A phenylalanine on a helix of an N-acetyltransferase from Comamonadaceae offers a binder a broad, oily ring to settle against. Beside it lie a tryptophan, a leucine and the target's N-terminal stretch. Our starting point against this site is a 63-residue, three-helix minibinder.

Target sequence: MLREATLVELKTARLMLRPPQRQDFERYADLRANEATCRFIGGPCGRHEAWRTFLQLGGSWFLQAFGPFSVLDQTSGRWLGYAGPWYPQGWPCPEVIYALHPDCQGLGLAREALAVVADWVFTQQGWENISHFIHPDNIASQRLAAHLGAQNQGPGQLPEPWQAMPFDIWRLSRQQWQSHLSLHQALPGAP

Starting binder: SLIEEVDRQFARLTPEQQRRVRIAVSAFRSFFGIDPDDEEGERIIAGFTLYRIEVAKEEDERQ

Folding the sequences together gives this model.
């Protein structure tokens, strides 16, 4: 048991997802410095704040045995972003968060990552529901949530420091996810 | 030994509790690059594993 080096790994046609590792930080910091990518997650930040938030991603795994995955290009191993469950103290319900590097936009990679994450959360973590907290002006994220079968539940609120930022809660139940899979084919690239 | 105690406590967990402990411990070790073959690394991993065993039991007792 203690000497096993096995990590949770999720694979798709184009992606490999695994818990964060310290070497991911440089590309994470680049992503967090990008203004367009961070528009709906509080804006870009400097390297020192990026380090603090990066530790939180790891901490989720250490304390809860789930958290955001590092999303890697399966062929090159290049770090593309993060995606996964997120349930900090004070959250009204569990959510799934994601952010991909700007050069990954428009390729369906976020959809591909979120699909395998949803499946893992529903089958391996036993969650009955997941949510996405989405700014009402974030049309792209709303379309992605709808594509995965989530439904807009109306406005919600997050605790500090987010309490002034408007969010709608988009929710997806395990049953809705199973119905979605029956209509839209199997998950990409699963072995 | 400490390792024997960890193994004994781990073996008493349910399969689902064992799964949660394995995930957290492997993520912890991988994040920090801790060498389990190093004596200090072994102690760190064992201590964290005991912590995660207790957390796994407490999570289910809330039921």
């Amino acid at each position: 048991m203690l000497r096993e080096a096995t990590l949770v790994e999720l694979k798709t046609a184009r992606l490999m997802l695994r818990p964060p590792q310290r070497q991911d930080f440089e590309r994470y910091a680049d992503l967090r410095a990008n203004e367009a990518t961070c528009r709906f997650i509080g804006g870009p930040c400097g390297r020192h704040e990026a380090w603090r938030t990066f530790l939180q991603l790891g901490g989720s795994w250490f304390l809860q045995a789930f958290g955001p995955f590092s999303v890697l290009d399966q062929t090159s191993g290049r770090w593309l972003g993060y995606a996964g469950p997120w349930y900090p103290q004070g959250w009204p319900c569990p959510e799934v968060i994601y952010a991909l590097h700007p050069d990954c936009q428009g390729l369906g990679l976020a959809r591909e990552a979120l699909a395998v994450v949803a499946d893992w959360v529903f089958t391996q973590q036993g969650w009955e529901n997941i949510s996405h907290f989405i700014h009402p002006d974030n049309i792209a994220s709303q379309r992605l949530a709808a594509h995965l079968g989530a439904q807009n539940q109306g406005p919600g609120q997050l605790p500090e420091p987010w309490q002034a930022m408007p969010f709608d809660i988009w929710r997806l139940s395990r049953q809705q996810w199973q119905s979605h899979l029956s209509l839209h084919q199997a998950l990409p690239g699963a072995p | 030994s400490l390792i024997e105690e960890v193994d004994r406590q781990f073996a008493r967990l349910t399969p689902e509790q064992q799964r949660r402990v394995r995930i957290a411990v492997s993520a912890f070790r991988s994040f920090f690059g801790i060498d389990p073959d190093d004596e200090e690394g072994e102690r760190i991993i064992a201590g964290f594993t005991l912590y995660r065993i207790e957390v796994a039991k407490e999570e289910d007792e809330r039921q």

Every structure and outcome here is computed, and none comes from an experiment. Each variant adds one mutation to the reference, meaning the best design so far, and is compared with it.

## R29A in helix 2

Q: What is R29A likely to do to binding?

A: Likely enhance it, so this variant becomes the reference. The arginine hydrogen-bonds to the backbone of target E4, while alanine has no lasting partner. Binder S26 gains contact with target L7, and binder I3 loses target L2. Removing the long side chain may let helix 2 sit more comfortably.

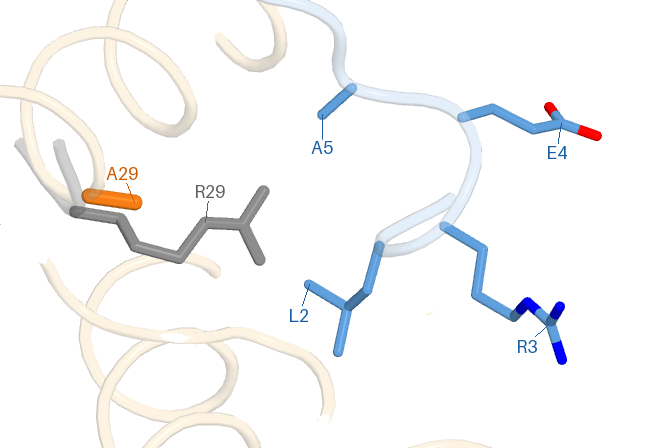
R29A near target L2, R3, E4 and A5, with the old side chain gray, the new one orange and target residues blue. These views use one predicted model apiece and draw its polar contacts as dashes; a bond that most other predictions lack is treated as absent in the text.

## Q9R in helix 1

Q: What happens to affinity with Q9R?

A: Predicted affinity holds about steady, and the reference stays. Neither side chain engages the target, which probably explains why the added charge matters little.

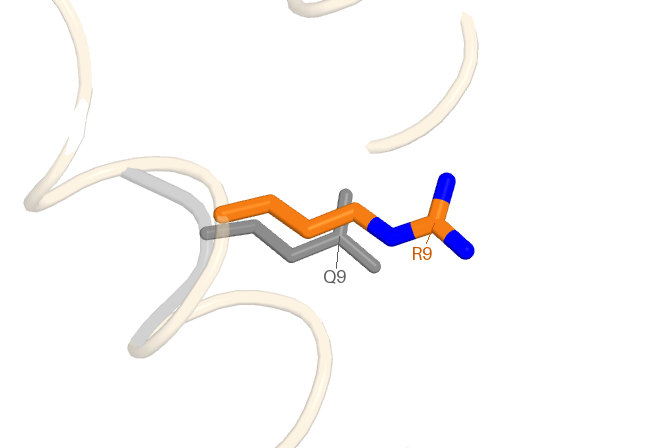
Q9R, with no target residue close enough to draw.

## R52Q in helix 3

Q: Suppose R52Q goes in. How does binding respond?

A: Predicted binding decreases sharply. Arginine donates a hydrogen bond to the backbone of target L63, and glutamine is shorter and uncharged. The variant has no reliable modelled placement, so its contacts cannot be compared.

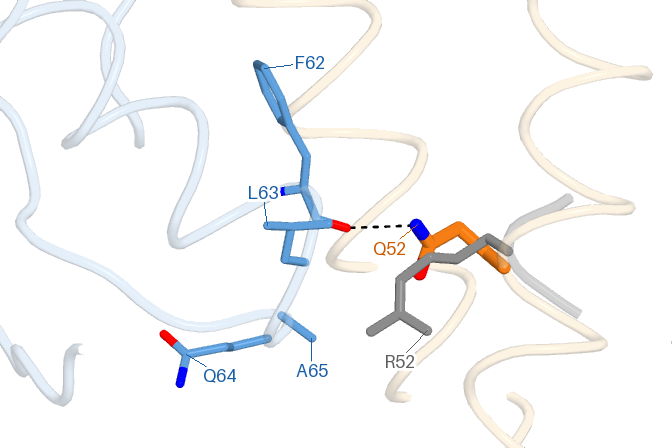
R52Q beside target F62, L63, Q64 and A65.

## S26A in helix 2

Q: Keep, cut or indifferent on S26A?

A: Keep: modelled binding improves, giving a new reference. Alanine gives up serine's hydrogen bond to the backbone of target T6 but nestles against target A5, T6 and L7. Binder R22 also picks up target A5. This largely nonpolar stretch seems to prefer a methyl group to a hydroxyl that must shed water.

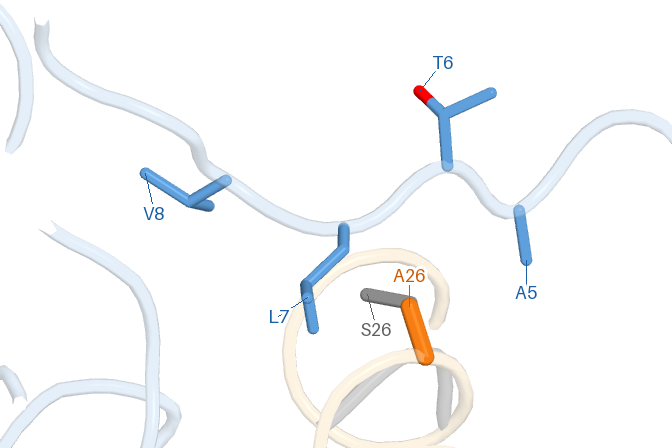
S26A alongside target A5, T6, L7 and V8.

## V6A in helix 1

Q: How is V6A likely to affect binding?

A: It likely diminishes it. Valine rests against target L2, which alanine only grazes, and binder D7, A26 and T49 also lose contacts near the target's N-terminus. Valine's extra carbons may help hold that segment in place.

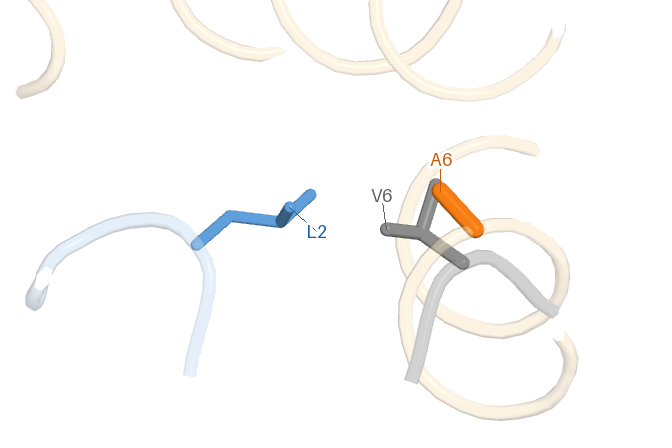
V6A next to target L2.

## Y51F in helix 3

Q: Where does affinity go with Y51F?

A: Predicted affinity rises, and the mutation joins the reference. Tyrosine only brushes target L63, whereas phenylalanine sits against it. Without the hydroxyl, the ring is plausibly a better match for a greasy leucine.

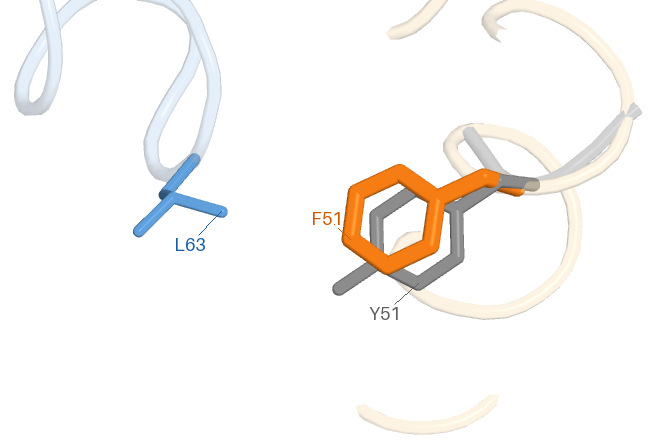
Y51F next to target L63.

## P36V in the loop

Q: Say we introduce P36V. What happens to binding?

A: Computed binding stays put, as does the reference. Proline has no stable contact, while valine reaches target L2 and R3, and binder E42 gains a salt bridge to that arginine. The extra contacts bring no clear benefit.

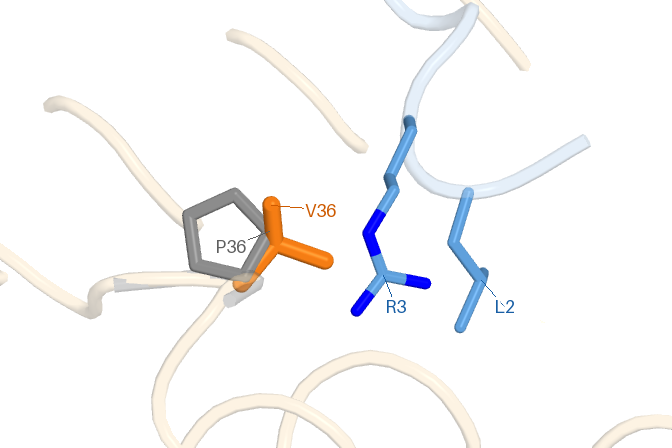
P36V near target L2 and R3.

## A29R in helix 2

Q: What's the call on A29R?

A: Indifferent: predicted binding is flat, so alanine stays. The restored arginine hydrogen-bonds to the backbone of target R3 and A5, while binder D7 loses target M1 and binder A26 loses target T6. These changes may cancel, and alanine's earlier advantage appears to depend on the surrounding sequence.

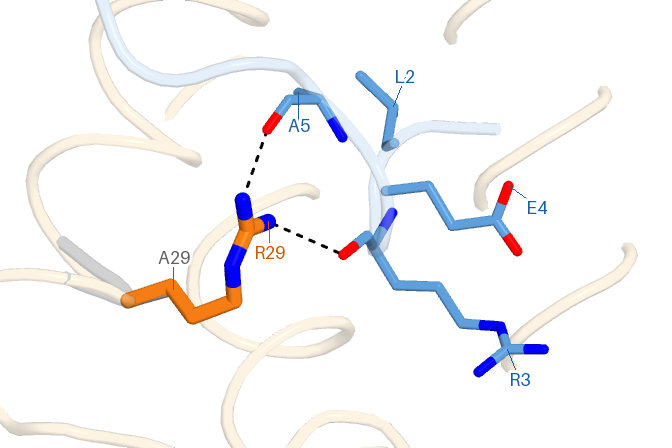
A29R near target L2, R3, E4 and A5.

## I3R in helix 1

Q: What is I3R likely to do to binding?

A: Likely nothing, and the reference stands. The isoleucine has no persistent contact by now. Arginine brings a positive charge close to target R3, but two flexible side chains can perhaps tolerate this with water around them.

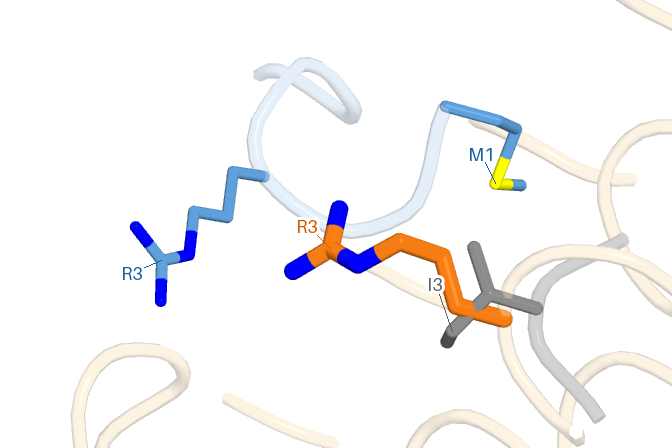
Binder mutation I3R near target M1 and R3.

## D7L in helix 1

Q: What happens to affinity when D7L is introduced?

A: Predicted affinity falls. A hydrogen bond to the backbone of target M1 gives way to nonpolar contact, while binder R22 loses target A5 and binder A26 loses target T6. Each of these contacts also disappears in a neutral variant, so no single loss explains the drop.

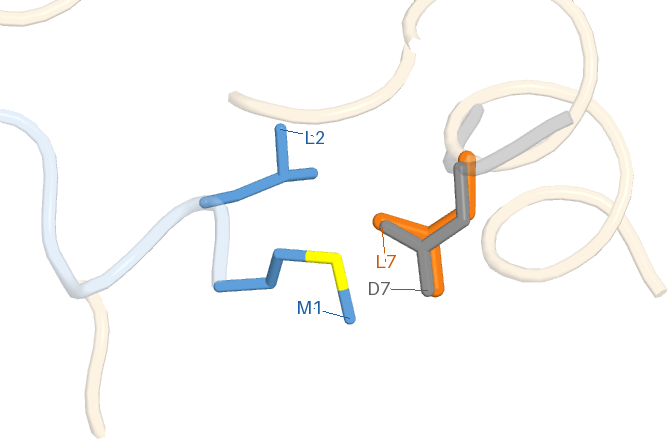
D7L beside target M1 and L2.

## R52Q on the current reference

Q: Suppose R52Q goes in now, alongside S26A and Y51F. What does binding do?

A: Modelled binding decreases steeply. Here arginine hydrogen-bonds to the backbones of target F62 and L63, and glutamine retains only the F62 bond. Binder D7 also lets go of target M1. Arginine's broad, positive tip probably suits the carbonyl oxygens at the end of this target helix.

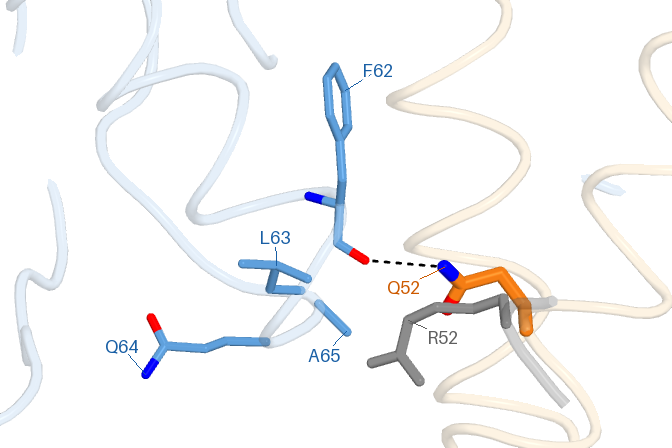
R52Q with target F62, L63, Q64 and A65.

## F28W in helix 2

Q: Keep, cut or indifferent on F28W?

A: Cut: predicted binding worsens. Both rings lean on target F62, so the contacts leave the difference unexplained. The bulkier tryptophan may simply fit less well.

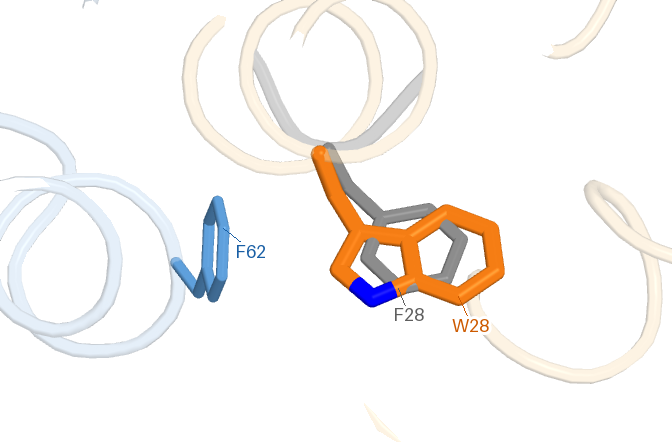
F28W against target F62.

## E59I in helix 3

Q: What effect is E59I likely to have on binding?

A: Likely none, so glutamate remains. It skims target L63 and Q64, and isoleucine just skims L63. The position seems too peripheral for a hydrophobic side chain to bury much surface.

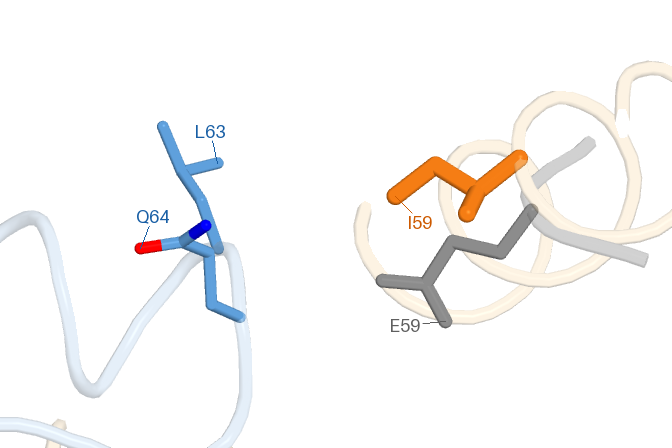
E59I near target L63 and Q64.

## I23F in helix 2

Q: How does affinity change with I23F?

A: Predicted affinity falls a long way. Isoleucine fits among target V8, W61 and A65. Phenylalanine loses W61 and extends to target W120 and Q124, while binder R19 loses its hydrogen bond to the Q124 backbone. The ring is probably too large for this hollow and unsettles its neighbors.

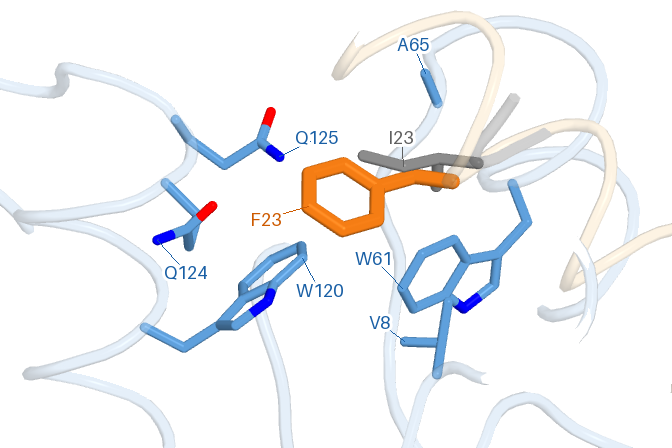
I23F among target V8, W61, A65, W120, Q124 and Q125.

## F32V in helix 2

Q: Say F32V goes in. What happens to binding?

A: Computed binding decreases. The ring's contact with target F62 disappears, and the valine's backbone hydrogen-bonds to target R22 instead. That bond apparently cannot repay the lost aromatic packing.

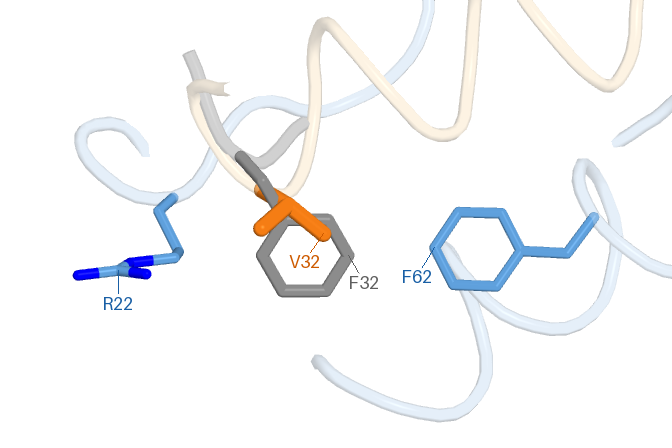
F32V with target R22 and F62.

## R52L in helix 3

Q: What's the verdict on R52L?

A: Cut: predicted binding worsens. Leucine cannot make arginine's hydrogen bonds to target F62 and L63, and it hardly reaches F62. Yet it costs less than glutamine, which keeps one of them, so hydrogen bonding alone does not explain the order.

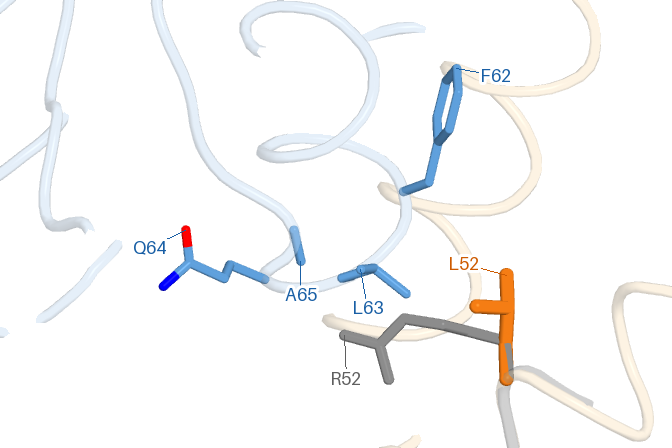
R52L beside target F62, L63, Q64 and A65.

## A24S in helix 2

Q: What is A24S likely to do to binding?

A: Likely enhance it, and this variant becomes the reference. Alanine touches target F62 and A65. Serine stays against F62 and adds hydrogen bonds to the backbones of target W61 and F62, while binder E42 gains a salt bridge to target R3. Unlike at binder position 26, a hydroxyl here seems well enough placed to repay the cost of leaving water.

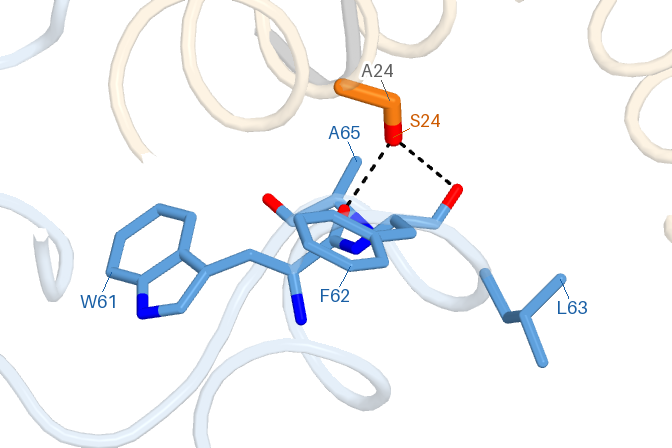
A24S beside target W61, F62, L63 and A65.

## F31L in helix 2

Q: What happens to affinity with F31L?

A: Predicted affinity falls drastically. Phenylalanine fills a pocket formed by target P20, Q21, F54, L55, G58 and F62, and its backbone hydrogen-bonds to that of target R22. The leucine variant cannot be placed with confidence, which suggests the large, flat ring anchors the binder.

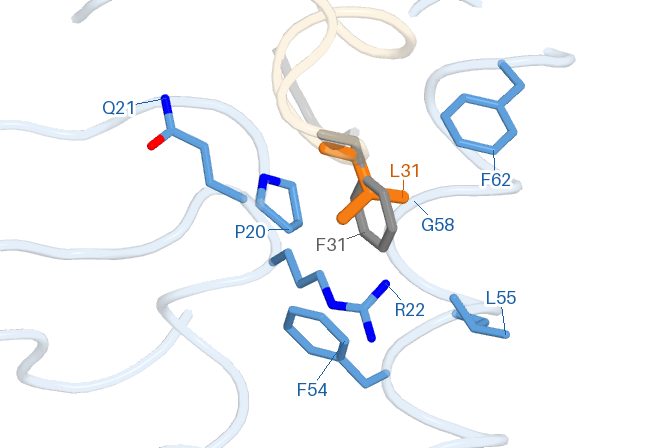
F31L among target P20, Q21, R22, F54, L55, G58 and F62.

## What this target wants

The best design carries A24S, S26A, R29A and Y51F. It has a confidently modelled interface and is predicted to bind far better than the start.

Final binder: SLIEEVDRQFARLTPEQQRRVRISVAAFASFFGIDPDDEEGERIIAGFTLFRIEVAKEEDERQ

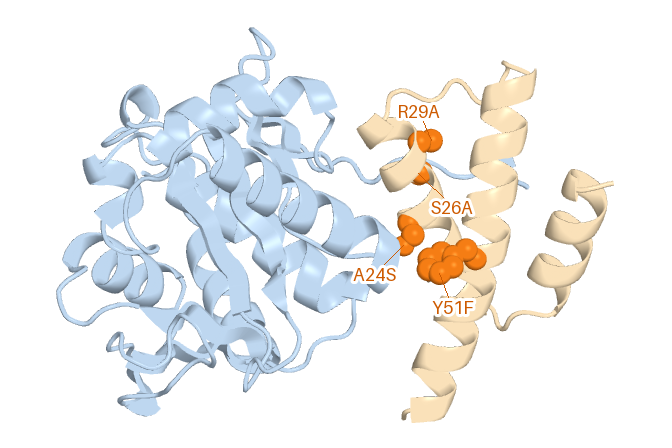
The final complex, with the target pale blue, the binder pale orange and side chains that differ from the start as orange spheres.

The predictions favor an interface built on binder helix 2. Phenylalanine at 31 fills the main pocket, phenylalanines at 28 and 32 join binder F48 around target F62, and isoleucine at 23 fits against target W61. Shape appears to matter as much as oiliness, since larger residues at 23 and 28 and smaller ones at 31 and 32 all lower predicted binding.

Along the backbone of target W61 to L63, the predictions favor hydrogen-bond donors: serine at binder position 24 and arginine at 52, with phenylalanine at 51 covering the target's L63 side chain. Facing the target's N-terminal stretch, they favor valine at binder position 6, aspartate at 7, alanine at 26 and, less consistently, alanine at 29.

The mutations tried at binder positions 3, 9, 36 and 59 make little predicted difference. The changes most worth avoiding are leucine at 31, phenylalanine at 23 and glutamine at 52.